Side-chain replacements in a minibinder for a peptidylprolyl isomerase

The binder covers a mostly helical surface of a Flavobacteriaceae peptidylprolyl isomerase, where a largely hydrophobic N-terminal stretch lies beside more polar, charged ones. All structures here are modeled, and every effect on binding is a prediction drawn from them, not a measurement.

Target sequence: MKKVITLCLFVFAMFIGNQTLTAQNTKLQDKVEVNAQASEKTETLRRALKFDNTQRDNVYEVLKTYYSAKLGFSRNENTLPAEIEKNEKRLDTELKAILTDEQYTRYKTLSQD

Starting binder, 75 residues with two helices: SEEIDRLVEFILKQIDEYFYYDWVARDRIDDLEEEGVDEEEVEKLKEKVDKKLRKMMKDIQKNIKELLALQAAAQ

Predicted structure:
């Protein structure tokens, strides 16, 4: 199935067809980037942690929130280190609530590199 | 403008729906293949999923083209 190619073509078409970086166009590009990162990370974690469909959907939403904030930080030169740390802690807290103790322990091992 | 903002919000929803459907469909297909479901049924599902994703992408691209036209007209 060539869904990765379809996603890449969609993102590529947005970059090529959009020479003006308006707030609206940036918002659309950011949405694509956030979904792409969240889906890729969810797929990786699903293979490693073997979570069920409910956990999958919840993890996907949590990761969209996480990557959305992270992308916002990269565009704001005035981002405080505390804001970045809060986003990391929020992700950790939310995943702990979704995952079983065994899955969460394994997640923490993967996050260490 | 309000028209532009409404179209942007609609496209944002379409993008969310596209990625979610794509991800869930891949997950279901992977499960069916692991379970050893009939190969012909799996291929039919893949074709159905591909067709829907192409339609969703076409609709998104159409709305992006309309958005660019509205933005150009507003300049």

Each trial alters the parent, the best design so far, and is compared with it. Replacements always refer to the binder.

1. What is the expected outcome of D16I+Q71R? Probably much weaker binding. In the parent, first-helix D16 forms salt bridges with target K31 and K64 and a hydrogen bond to N35, while second-helix Q71 hydrogen-bonds to target T22 and N25. Isoleucine cannot make aspartate's polar bonds, but the variant has no reliable placement, and either replacement could be responsible.

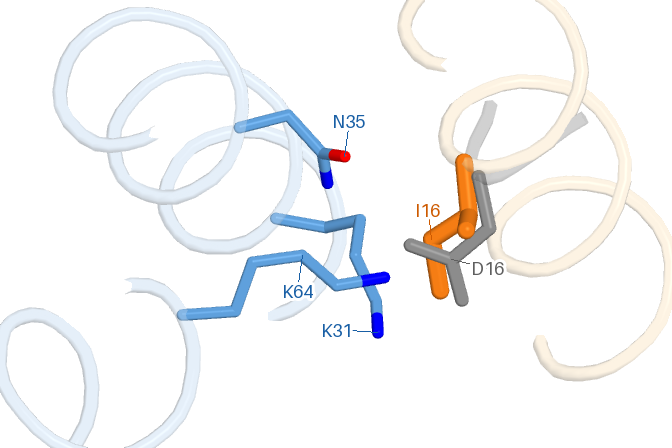
D16I, laid onto the parent's pose, near target K31, N35 and K64, with the old side chain gray, the new one orange and target residues blue. The close-ups each come from a single predicted structure, whose polar contacts are dashed; only those that persist from model to model count as bonds in the text.

2. Can you tell me whether F19A+D27Q improves affinity? No, predicted affinity drops sharply. On the parent's first helix, F19 nestles among target L7, V32, N35 and A36, and D27 pairs with target R46 and R56. Removing both ring and charge plausibly costs hydrophobic contact and electrostatic attraction, and no convincing complex emerges.

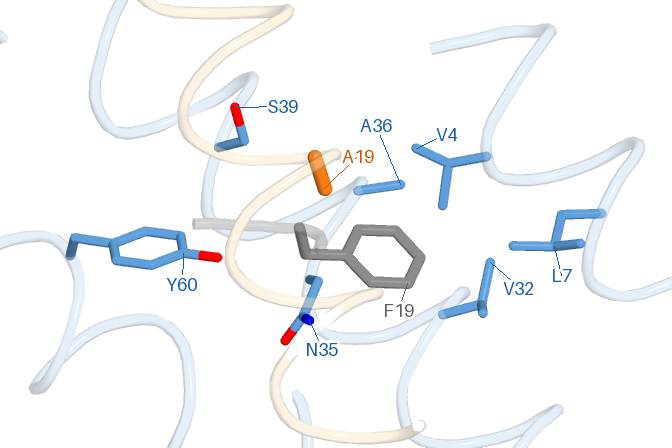
F19A among target L7, V32, N35 and A36.

3. Is I4L+V49Y a help, a hindrance or neither? Neither, really, by prediction. Near the binder's N-terminus, I4 rests against target Q24, which leucine only grazes. Second-helix position 49 makes no lasting target contact with either side chain, which may explain its tolerance. The parent stays.

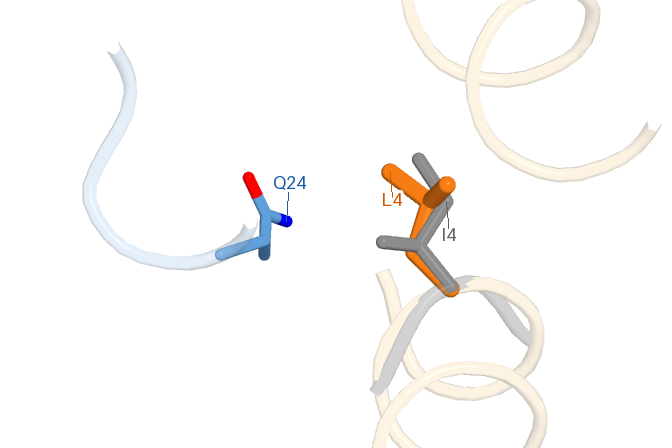
I4L beside target Q24.

4. Does binding survive I4L+I11V intact? No, it is predicted to weaken greatly, with no dependable bound arrangement. Since I4L is tolerated in trial 3, suspicion falls on I11V. The parent's first-helix I11 lies against target L28, and valine, a carbon shorter, may leave that hydrophobic contact underfilled.

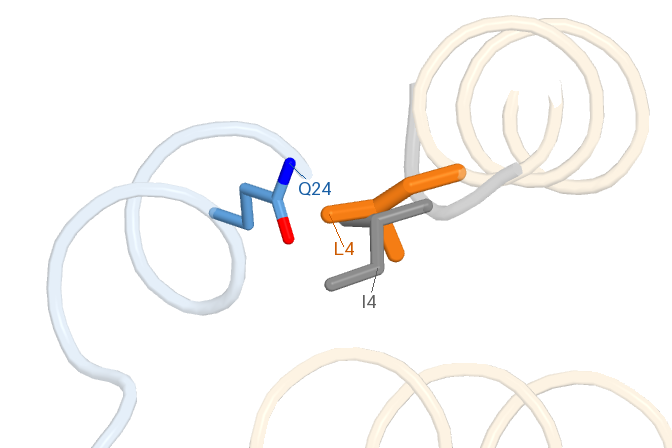
I4L next to target Q24.

5. What should we expect from Y18F+R54D? Probably improved binding. First-helix Y18 contacts target L7, whereas phenylalanine also reaches K3 and V4, perhaps settling better into nonpolar surroundings without the hydroxyl. Second-helix R54 has no steady partner, but aspartate forms a salt bridge with target K3. Either could supply the gain, and both enter the new parent.

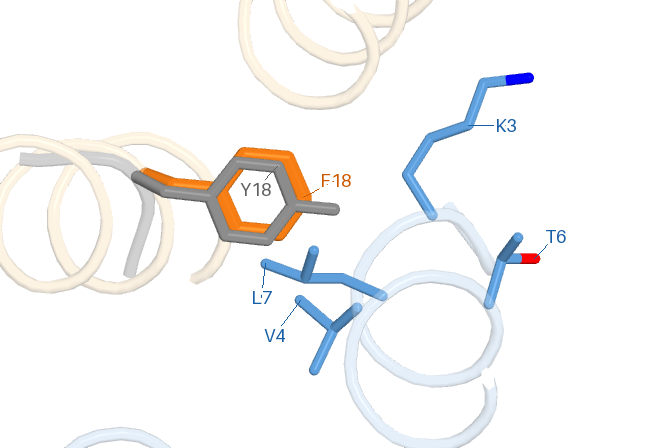
Y18F with target K3, V4, T6 and L7.

6. Does F18A+Q75Y improve affinity? No, modeled affinity drops. Alanine gives up the ring's contacts with target K3 and L7 and only brushes V4, while binder D50 loses its salt bridge to K3. The binder's terminal Q75 scarcely meets target T20, and tyrosine finds no stable contact, so the missing ring seems the likelier cause.

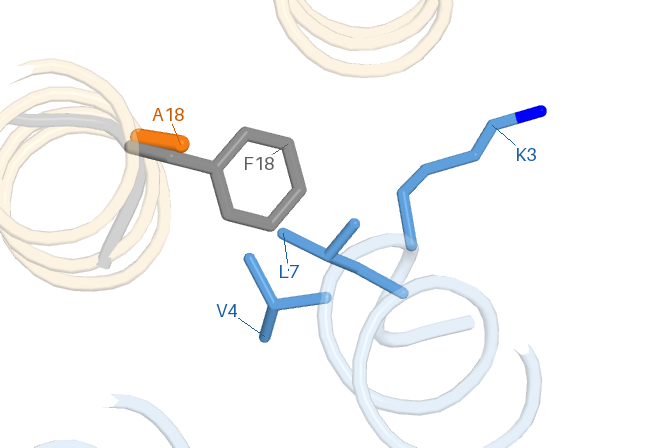
F18A facing target K3, V4 and L7.

7. What is the verdict on R26E+L53F: help, hindrance or neither? A predicted hindrance. First-helix R26 forms a salt bridge with target E43, which glutamate cannot keep, and binder D31 also loses its bridge to target R46. Second-helix position 53 touches target K3 either way, so the added negative charge is the more plausible problem.

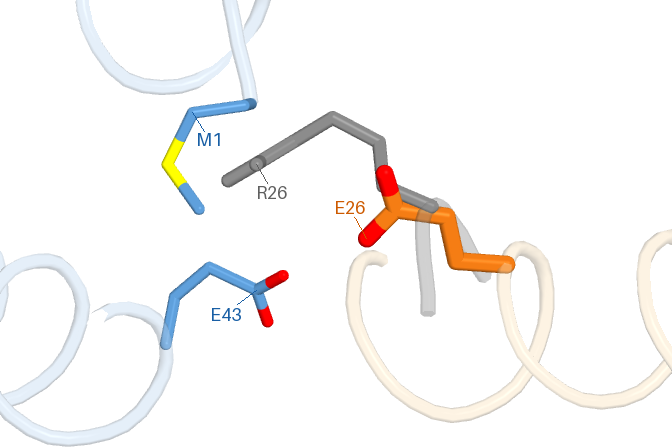
R26E near target M1 and E43.

8. Does binding come through F18H+F19Y intact? No, computed binding weakens greatly. Histidine keeps target K3 and L7 but loses V4. Tyrosine keeps target V4 but trades V32, N35 and A36 for S39 and Y60. Both replacements add polarity against a largely nonpolar patch, a possible explanation, though their effects cannot be separated.

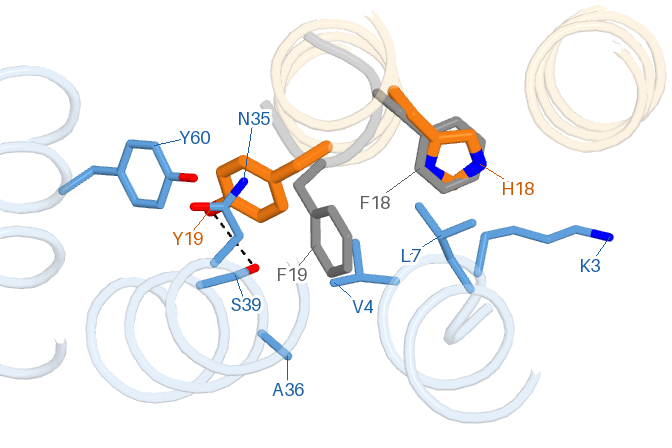
F18H+F19Y with target K3, V4, L7, N35, A36, S39 and Y60.

9. What is the expected outcome of L12Y+W23L? Probably stronger binding. On the first helix, tyrosine retains leucine's contacts with target K27, L28 and K31. Further along, L23 keeps target T42, R56 and Y60 and exchanges S39 for E43. Binder D5 gains a hydrogen bond to target Q24, although binder R26 loses its salt bridge. The smaller leucine may let the helix settle differently, but neither replacement is isolated. Both carry forward into the new parent.

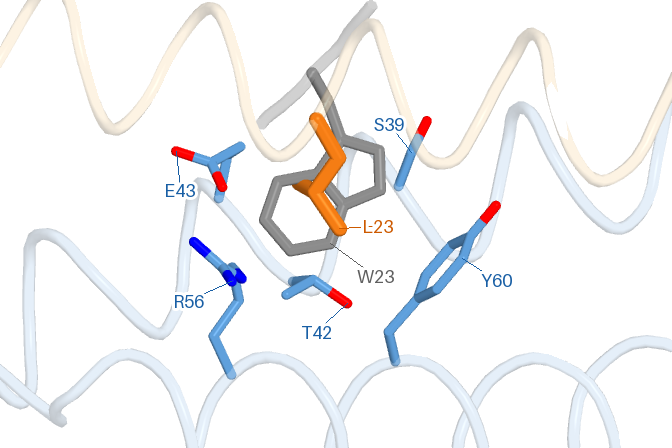
W23L among target S39, T42, E43, R56 and Y60.

10. Could you say whether V24L+R26F raises affinity? No, predicted affinity is steady. First-helix position 24 only skims the target around R56 with either side chain. Phenylalanine removes binder R26's positive charge from beside target R47 and leans on E43 and R47. That looks favorable, so the contacts do not explain the lack of gain. The parent stays.

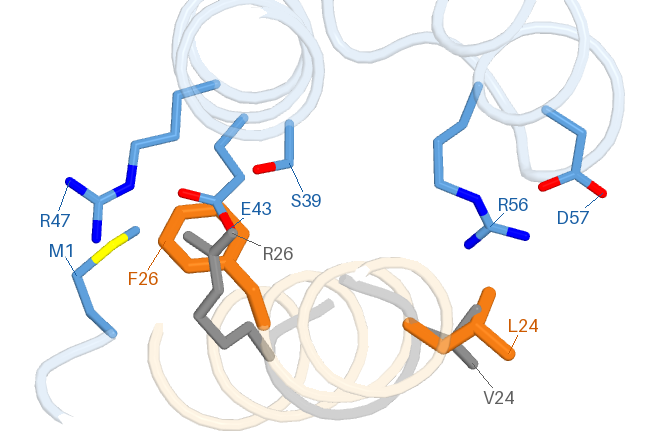
V24L+R26F near target E43, R47, R56 and D57.

11. Does Y12F+D54E help, hinder or do neither? Neither, in the predictions. Phenylalanine keeps target K27, L28 and K31, suggesting that the tyrosine hydroxyl is dispensable. The longer glutamate still touches target K3 but loses the salt bridge, with no evident net cost. Neither replacement is kept.

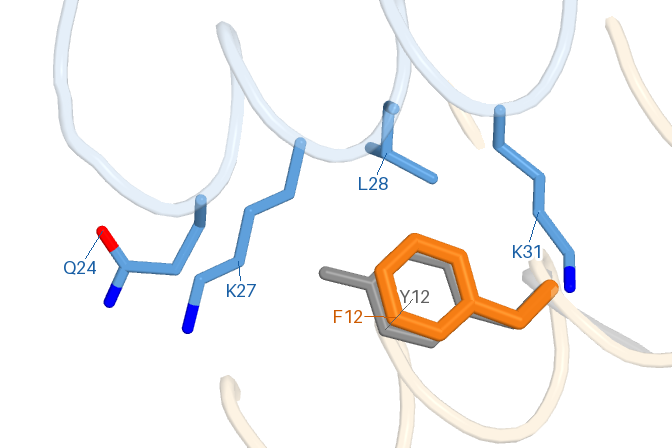
Y12F beside target K27, L28 and K31.

12. Does binding survive F18R+D22L intact? No, it is expected to weaken. Arginine leaves target K3, V4 and L7 for F10, perhaps because its charge suits neither the lysine nor the nonpolar residues. A helical turn away, binder D22 rests on target V4, whereas leucine merely grazes M1 and K3. Both losses may contribute.

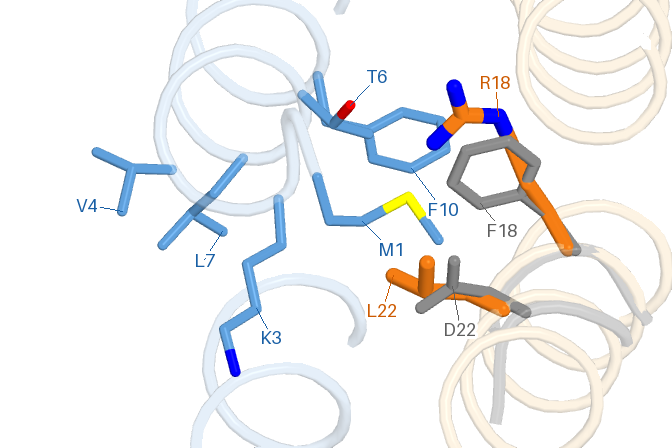
F18R+D22L with target M1, K3, V4, L7 and F10.

13. What is the likely effect of Y20F+D22P? Probably diminished modeled binding. On the first helix, F20 still lies against target D57 and Y60 but lacks tyrosine's hydrogen bond to D57. Proline loses aspartate's contact with target V4 and, having no backbone amide hydrogen, may disturb the helix. Either could account for the decline.

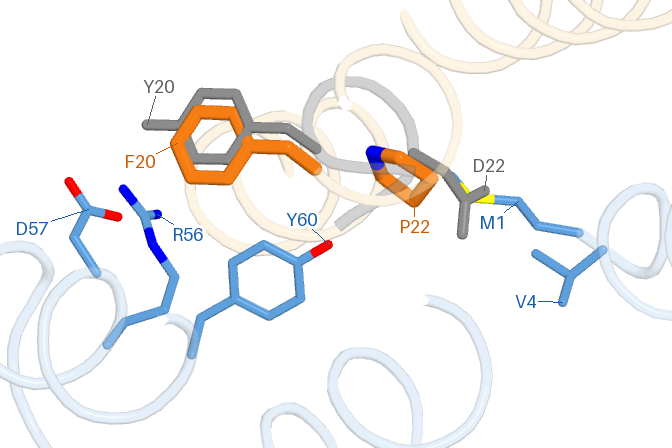
Y20F+D22P near target V4, D57 and Y60.

14. Would L53Y+Q61V improve affinity? No, computed affinity holds steady. On the second helix, tyrosine keeps leucine's contact with target K3, and valine adds target M14 to glutamine's contact with F10. Binder I64 and K65 lose hold of F10, however, so gains and losses may cancel. The parent is unchanged.

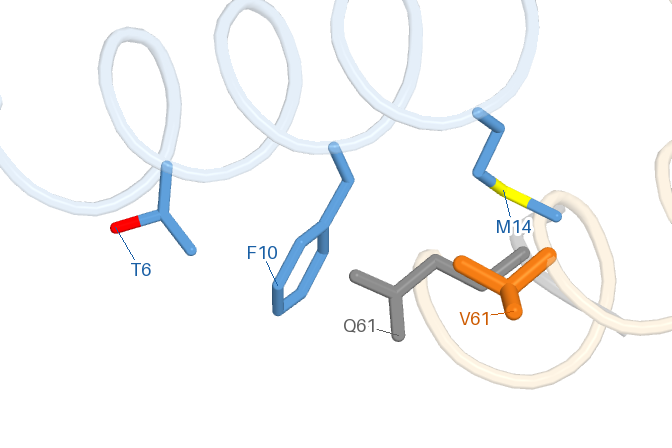
Q61V beside target T6, F10 and M14.

15. Is Y12V+L23W a help, a hindrance or neither? A large hindrance, as predicted. Valine keeps target K27 and K31 but no longer reaches L28, while tryptophan regains target S39 in place of E43. This reversal at position 23 may contribute, but the fall exceeds the gain in trial 9, suggesting that short, branched valine is also a poor fit at position 12.

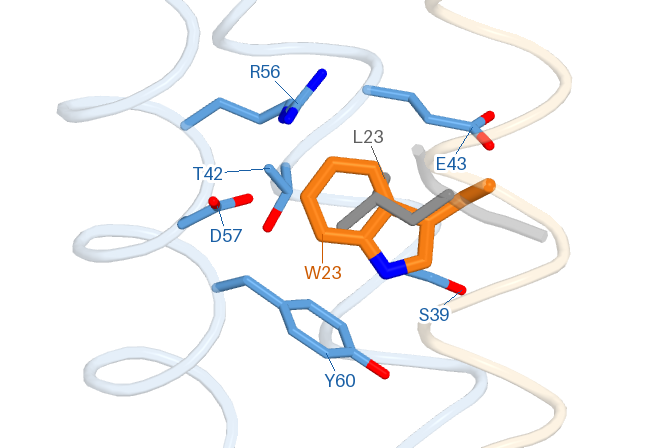
L23W among target S39, T42, E43, R56 and Y60.

16. Does binding survive F19V+D22Y intact? Yes, predicted binding is intact. Valine keeps target V4 and N35 but loses V32 and A36. Tyrosine retains aspartate's contact with target V4 and adds M1, hydrogen-bonding to its backbone, which may offset the lost ring. The parent stays.

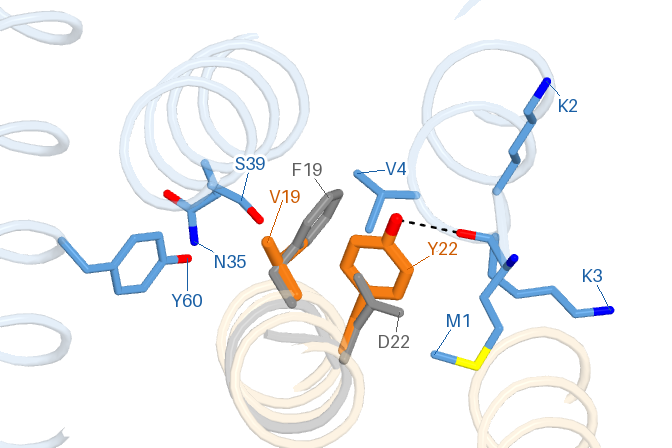
F19V+D22Y with target M1, V4 and N35.

The best design overall comes from trial 9. It carries L12Y+Y18F+W23L+R54D and is predicted to bind far better than the start.

Final sequence: SEEIDRLVEFIYKQIDEFFYYDLVARDRIDDLEEEGVDEEEVEKLKEKVDKKLDKMMKDIQKNIKELLALQAAAQ

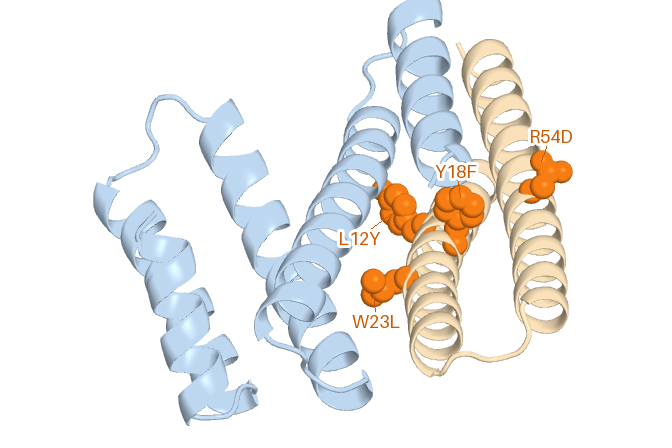
The final complex, with the target pale blue, the binder pale orange and side chains that differ from the start as orange spheres.

What does this target want from a binder? The predictions favor a hydrophobic face on the first helix: isoleucine at 11 and tyrosine or phenylalanine at 12 against target L28, phenylalanine at 18 against target K3, V4 and L7, and leucine at 23 against target T42 and Y60. Phenylalanine suits position 19, although valine is tolerated alongside Y22.

Around that face, the favored design keeps polar partners: binder D16 for target K31 and N35, binder Y20 for target D57, and binder D27 and D31 for target R46. Its second helix offers D50 and D54 to target K3, and nonpolar side chains to target L7, F10, M14 and F15.

Because replacements come in pairs, the warnings are inferences. The predictions disfavor valine at binder position 11 or 12, a small, polar or charged residue at 18, proline at 22, glutamate at 26, and removing the acids at 16 or 27.